Editing a nanobody against a DUF5348 protein

The starting design is a nanobody of 119 residues that sits on a patch of loops, strands and a short helix of the DUF5348 domain-containing protein from Virgibacillus siamensis. Every structure and binding effect described here is computed, and none is measured.

Target sequence: MTEGVMTYEYDRDAWVVEINGYQYTLFCGESFELIVGQRNIPSRLELGENWYIVMEGNVPFDLRISNVYHIYI

Starting nanobody: QVQLQESGGGLVQAGGSLRLSCAASGISLSGNSIAWYRQTPGKQRERIAIILQDGRIYYVDSVKGRFTISRDDAKNTMYLQMNSLIPEDTAVYYCNLRVRRSFDTDFFWGRGTQVTVSS

The predicted pose of the binder on its target:
């Protein structure tokens, strides 16, 4: 697993991860760990009316398309 | 070669209806996520309807109750039924297909079809 930076790409309506200079487009339903401080939180990317993740314990969290998220994938 | 081709667009009076079709070739719609987007000049493309891979369906508030997305996997075609049209629905409409790969997601877009709603 590798640390990456997840950003929203408007032209594709998708979340893209940059890892070691390569870019990957996440699939709806893709699993990763959200990095928050010193914690890695198991999460899954989902799409409803808006993009969101389902964190460990079935906890939904709406993503902000202007934010950058750090993940382990 | 994968192609998505929209049809059914055109000029319609306010209050009218249109049915957009999007035929896929070179790839199957079955088991994949399908969506309709629209775009007006100078604005970002907006996702207005989607059927997710697991079958869940979502609409943006501005079209809820008026538009219906559907699919016919036997014909490899997706549809957008547009009822109670208003001038604000005037836009280029694009169909979209998302296909999961091992390390990435493939996106396929139609070329777009113009819908113009006159008052």
């Amino acid at each position: 697993m590798t640390e990456g930076v997840m950003t929203y790409e408007y032209d594709r309506d998708a979340w893209v991860v940059e890892i070691n200079g390569y870019q990957y487009t996440l699939f709806c339903g893709e699993s990763f760990e959200l990095i928050v401080g010193q914690r890695n939180i198991p999460s899954r990317l989902e799409l409803g009316e808006n993009w969101y993740i389902v964190m460990e314990g079935n906890v939904p969290f709406d993503l902000r398309i202007s934010n950058v998220y750090h993940i382990y994938i | 070669q994968v192609q998505l081709q929209e049809s059914g667009g055109g000029l319609v009076q306010a209050g009218g209806s249109l049915r957009l079709s999007c035929a896929a070739s070179g790839i199957s719609l079955s088991g994949n996520s399908i969506a309709w987007y629209r775009q007006t000049p100078g604005k970002q493309r907006e996702r207005i309807a989607i059927i997710l891979q697991d079958g869940r369906i979502y609409y943006v508030d501005s079209v809820k109750g008026r538009f219906t997305i559907s699919r016919d996997d036997a014909k490899n075609t997706m549809y957008l039924q547009m009822n109670s049209l208003i001038p604000e629905d005037t836009a280029v409409y694009y169909c979209n297909l998302r296909v999961r790969r091992s390390f990435d997601t493939d996106f396929f877009w139609g070329r777009g079809t113009q819908v113009t709603v006159s008052s």

Numbering runs sequentially along each chain and follows no antibody scheme. The binder's Tyr37, Arg47 and Arg98 surround target Asp13. Its CDR2 loop lies over target Phe27, Cys28 and Glu46 to Gly48, while CDR3 reaches Arg12, Thr25 and Phe27. Each round edits the best design so far, called the reference.

Round 1 makes L52F in CDR2, where the leucine rests against target Cys28 and Leu47. Following this edit, the complex is predicted to be far less stable. The variant cannot be placed reliably on the target, perhaps because a rigid ring does not fit the space leucine fills.

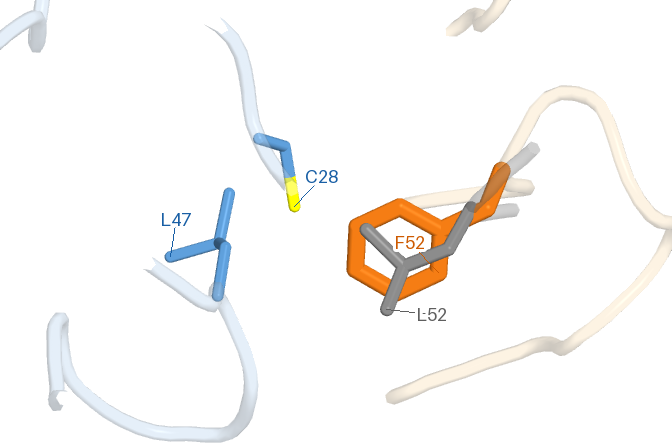
L52F beside target Cys28 and Leu47, with the old side chain gray, the new one orange and target residues blue. Here and below, any dashes link polar atoms that lie close in one sampled model; only those that persist from model to model count as bonds in the text.

Round 2 makes R100F in CDR3, where the arginine leans on target Phe27. The variant's predicted affinity comes out behind the reference. Phe100 still meets Phe27, so the contacts do not explain the loss, but pairing two aromatic rings evidently guarantees no gain.

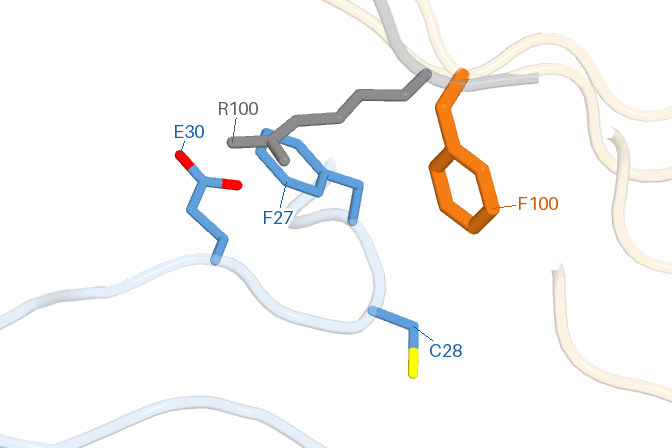
R100F with target Phe27, Cys28 and Glu30.

Round 3 combines Y58L and R98Y. Binder Tyr58 covers target Gly48, while Arg98 forms a salt bridge with target Asp13 and a hydrogen bond to its backbone. The pair is expected to lower affinity sharply, and no dependable binding pose emerges. Losing the positive partner of Asp13 is a plausible cause, though either edit could be responsible.

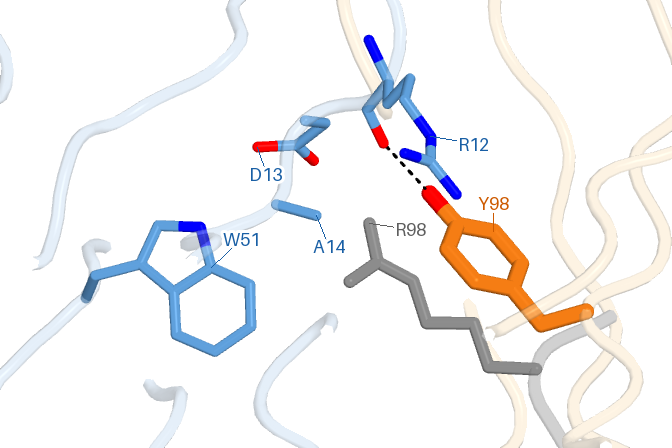
R98Y among target Arg12, Asp13, Ala14 and Trp51.

Round 4 makes F103M and F107Q in CDR3. Phe103 grazes target Tyr24, and Phe107 lies against target Arg12, Ala14 and Thr25. Modelling estimates that the edits boost binding, and both enter the reference. Met103 only brushes Tyr24 and Thr25, whereas Gln107 stays against Arg12 and hydrogen-bonds to its backbone. Phenylalanine's ring cannot make that bond, which may explain the gain, although neither edit is tested alone.

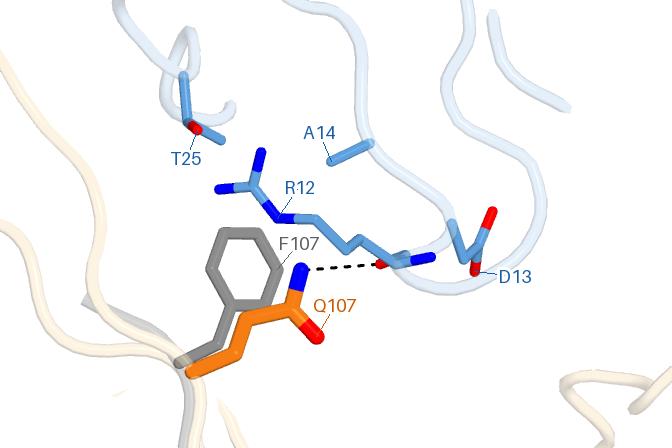
F107Q with target Arg12, Asp13, Ala14 and Thr25.

Round 5 pairs R56F in CDR2 with T105V in CDR3. Arg56 forms a salt bridge with target Glu46, and Thr105 sits against target Thr25, hydrogen-bonding to its backbone. The computed effect on binding is strongly unfavorable. Both edits trade polar groups for hydrophobic ones, but the variant has no reliable pose, so the cause stays open.

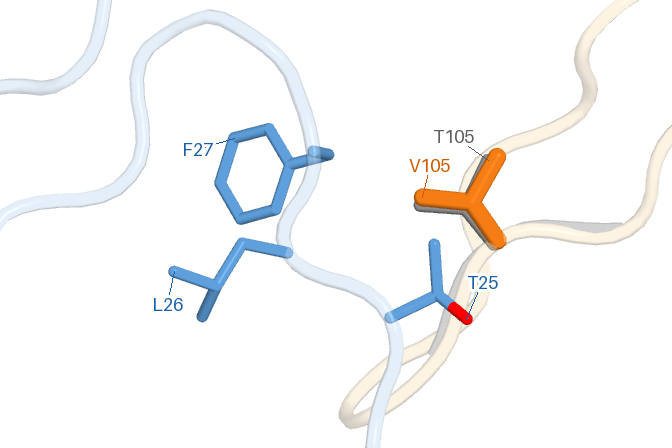
T105V laid onto the earlier design's pose, near target Thr25, Leu26 and Phe27.

Round 6 makes S33M in CDR1 and R101L in CDR3, where neither original residue touches the target consistently. With these edits the modelled complex is more stable, and both are carried forward. Met33 now reaches target Phe27 and Cys28, while Leu101 has no steady partner. The longer, flexible methionine probably covers nonpolar surface beyond serine's reach, though removing the arginine could also contribute.

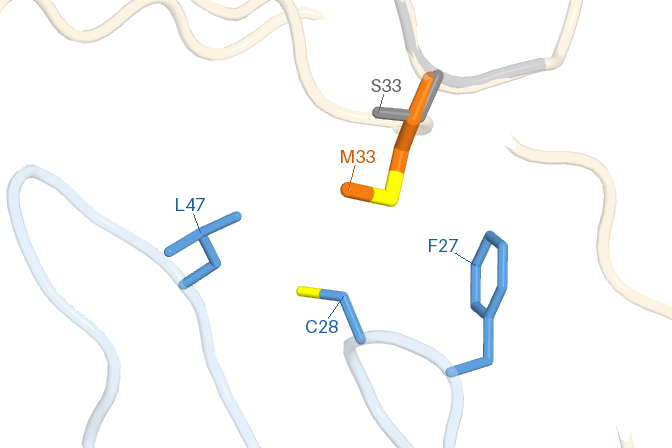
S33M with target Phe27, Cys28 and Leu47.

Round 7 makes I50T and M103V. Ile50, in CDR2, contacts target Leu47, and binder Met103 skims target Tyr24. Predicted affinity comes out about even with the reference, which stays as it is. Thr50 loses the Leu47 contact and Val103 only grazes target Phe27, suggesting that neither original side chain is essential.

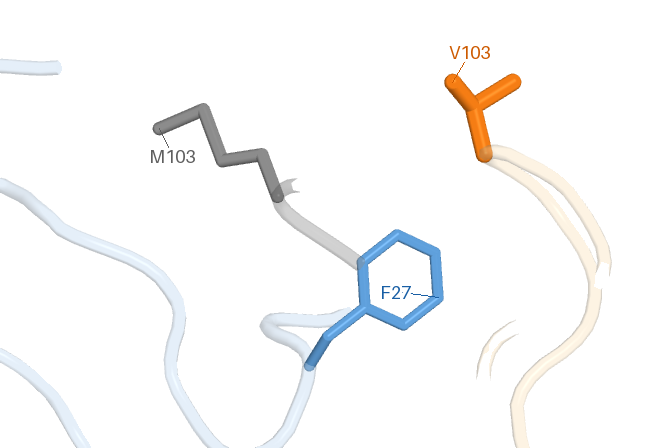
M103V near target Phe27, with the old binder laid onto the new pose.

Round 8 combines T105L and Q107F. Binder Thr105 touches target Thr25 and Phe27 and hydrogen-bonds to the Thr25 backbone, while Gln107 bonds to the backbone of target Arg12. The edits are expected to lower affinity greatly. Leu105 still touches Thr25 and Phe27, and Phe107 regains its original neighbors, but both hydrogen bonds vanish. Nonpolar contact seems a poor substitute along this edge of the site.

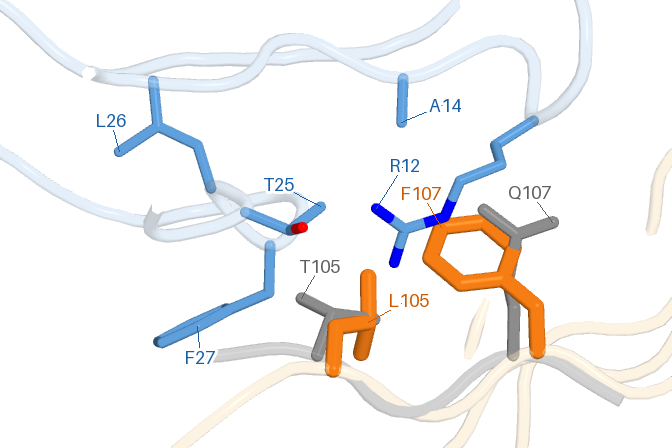
T105L and Q107F with target Arg12, Ala14, Thr25, Leu26 and Phe27.

Round 9 makes Y58Q and D104E. Binder Tyr58 lies across target Gly48 and Glu49, and Asp104 in CDR3 hydrogen-bonds to the backbone of target Thr25. Modelling estimates much diminished binding. Gln58 keeps only Glu49, and Glu104 loses the bond and merely brushes target Phe27. Nearby, binder Arg100 leaves Phe27 for target Glu46 and Arg44, and Leu101 meets target Gly29. Uncovering Gly48 or losing the hydrogen bond could each account for the drop.

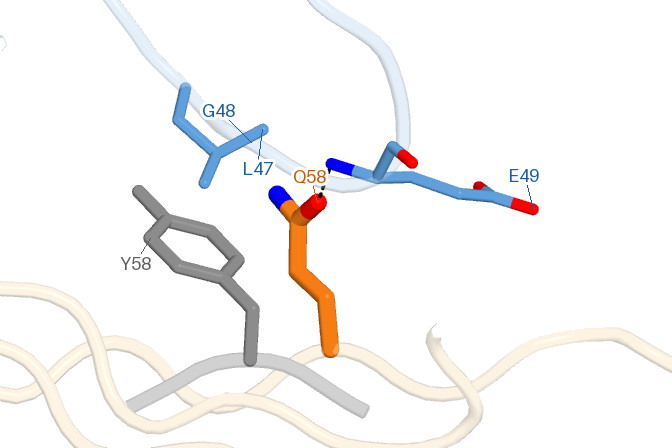
Y58Q with target Leu47, Gly48 and Glu49.

Round 10 makes R100Q. In the reference, this arginine touches target Phe27 and forms a salt bridge with target Glu30. The computed effect is roughly neutral, and the edit is not kept. Gln100 settles against target Cys28 instead. The charge therefore looks dispensable, and the earlier loss with phenylalanine may reflect that ring's shape or lack of polarity.

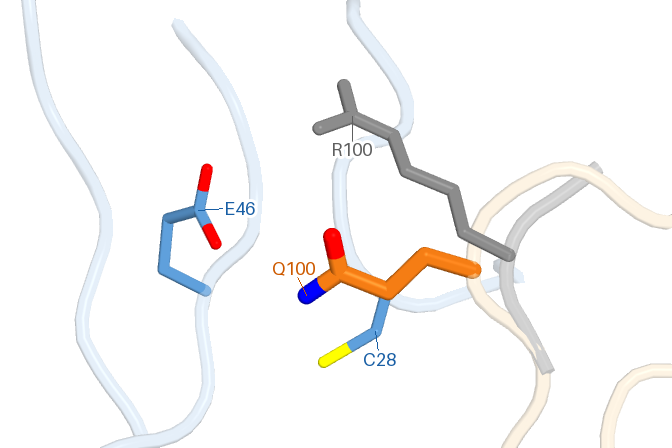
R100Q near target Cys28 and Glu46, with the old binder laid onto the new pose.

Round 11 makes Y58D alone, replacing the ring that covers target Gly48 and Glu49. The resulting complex is predicted to be far less stable. Asp58 loses Gly48 and brings a negative charge close to Glu49. Repulsion probably matters, but all three variants lacking Tyr58 fare badly, which suggests that its flat ring suits the exposed backbone around a glycine.

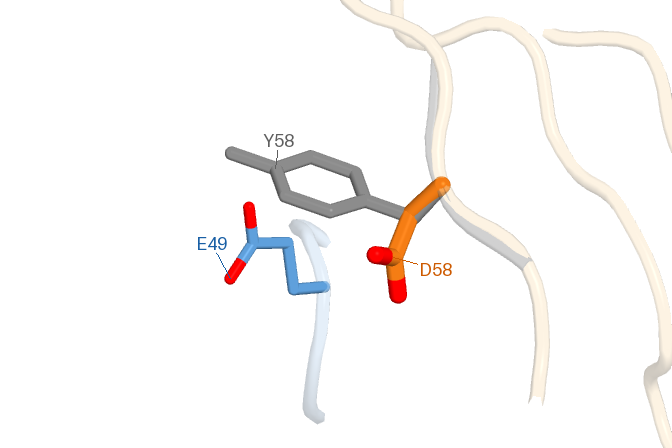
Y58D beside target Glu49, with the old binder laid onto the new pose.

Round 12 combines R56K and T105M. Binder Arg56 pairs with target Glu46, and Thr105 holds its contacts with target Thr25 and Phe27. The variant's predicted affinity is about level with the reference, so neither edit is kept. Neither new side chain has a steady partner, and binder Arg47 slips off target Leu47. The lost interactions apparently bring little net benefit.

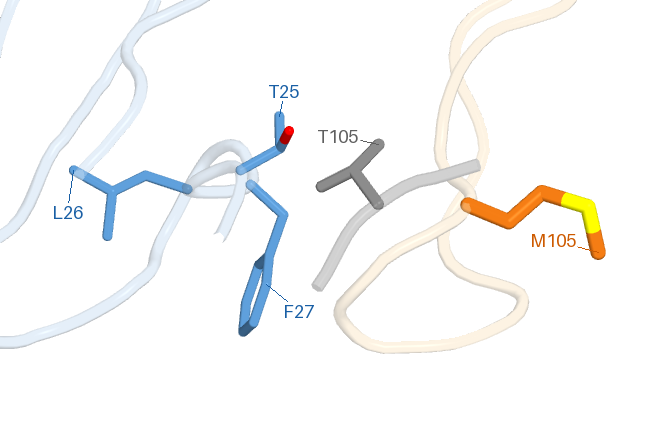
T105M with target Thr25, Leu26 and Phe27.

Round 13 makes T105N alone, at the same threonine that bonds to target Thr25 and touches Phe27. This edit is expected to raise affinity, and it joins the reference. Asn105 has no lasting contact with the target. Binder Arg47 again leaves Leu47, while Arg100 moves from target Phe27 to Cys28 and forms a salt bridge with Glu46, despite approaching the like-charged Arg44. The benefit may be indirect, through the shape of CDR3, but a similar shift accompanies the loss in round 9, so this explanation is tentative.

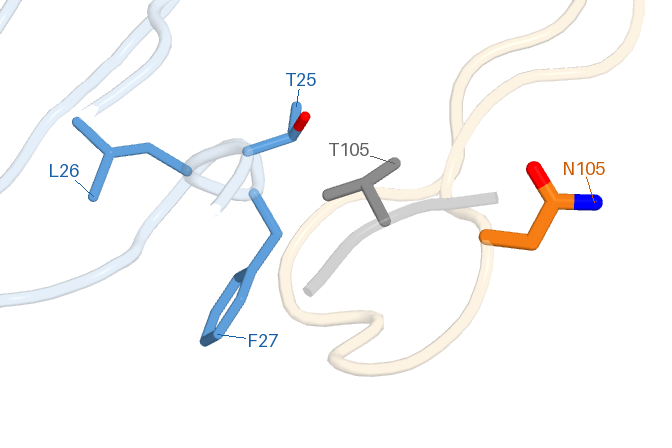
T105N with target Thr25, Leu26 and Phe27.

Round 14 makes R56K and M103G. Binder Arg56 now has no regular partner, and Met103 rests on target Phe27. Modelling estimates essentially unchanged binding, and the reference stands. Lys56 is also unengaged and Gly103 scarcely reaches Phe27, so the methionine's contact seems to be worth little.

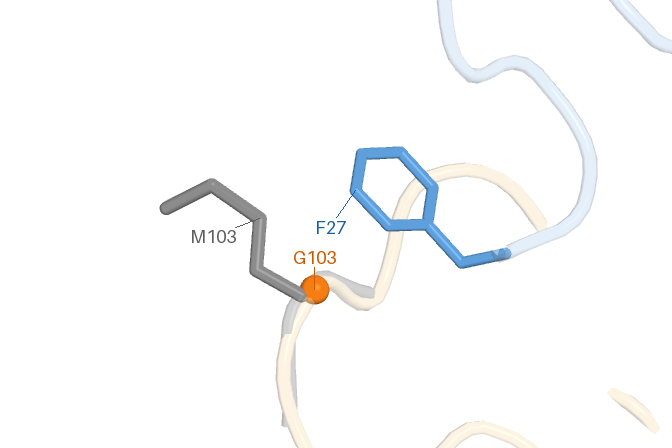
M103G beside target Phe27.

Round 15 pairs M103G with I34V in CDR1. Met103 again starts against target Phe27, while Ile34 makes no consistent contact. The computed effect is about neutral, and neither edit is retained. Val34 gains no partner and Gly103 just skims Phe27, supporting the view that position 103 is tolerant.

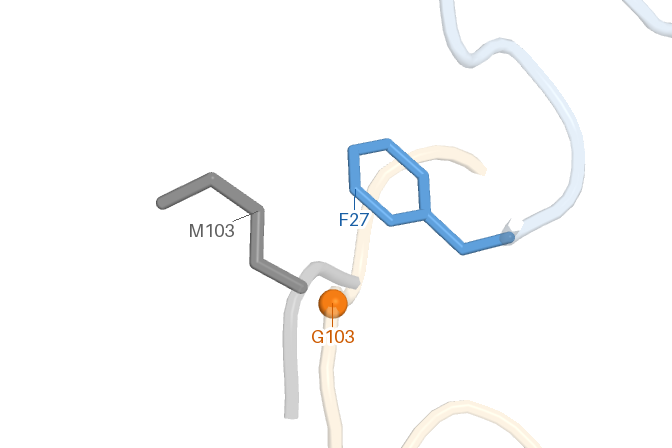
M103G in this variant, with target Phe27.

Round 16 makes S102G and Q107V in CDR3. Ser102 lightly touches target Phe27, and Gln107 hydrogen-bonds to the backbone of target Arg12. Following these edits, the modelled complex is far less stable. Gly102 loses contact, Val107 only grazes Arg12, and binder Arg100 returns to Phe27, giving up Cys28 and Glu46. Loss of the glutamine's bond fits rounds 4 and 8, although glycine may also loosen the loop.

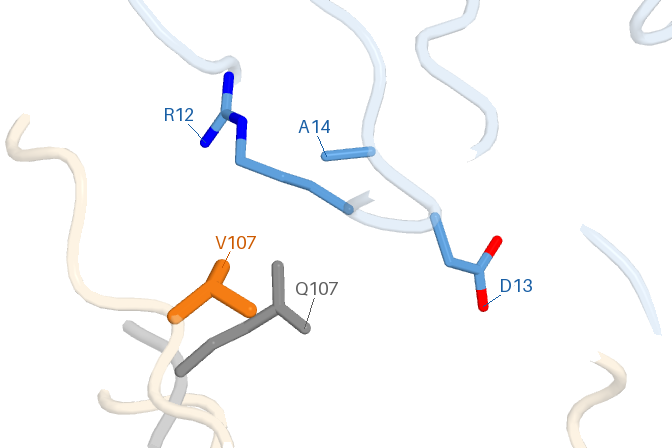
Q107V with target Arg12, Asp13 and Ala14.

The best design overall comes from round 13 and carries S33M, R101L, F103M, T105N and F107Q. It is predicted to bind far better than the start, and its interface is modelled with confidence.

Final nanobody: QVQLQESGGGLVQAGGSLRLSCAASGISLSGNMIAWYRQTPGKQRERIAIILQDGRIYYVDSVKGRFTISRDDAKNTMYLQMNSLIPEDTAVYYCNLRVRLSMDNDQFWGRGTQVTVSS

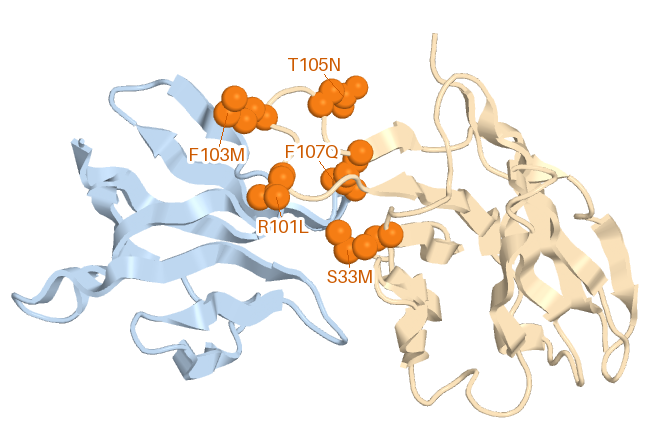
The final complex, with the target pale blue, the binder pale orange and side chains that differ from the start as orange spheres.

The predictions favor a binder that surrounds target Asp13 with hydrogen bonds and positive charge from Tyr37, Arg47 and Arg98, though none of these is tested alone. Against the target's Leu47 to Glu49 stretch, they favor aromatic Tyr58 and the modest bulk of Leu52. Paired edits also point to a flexible hydrophobic side chain at binder position 33, near target Cys28 and Leu47, and an amide at 107 that can bond to the backbone of target Arg12. Binder Leu101, which arrives with Met33, ends up against target Gly29 and shares a backbone hydrogen bond with Cys28.

Elsewhere in the binder, the predictions prefer asparagine at 105, accept arginine or glutamine at 100, and leave considerable freedom at 103. They argue against phenylalanine at 52 or 100, replacing Tyr58 (particularly with an acid beside target Glu49), and probably a hydrophobic residue at 107.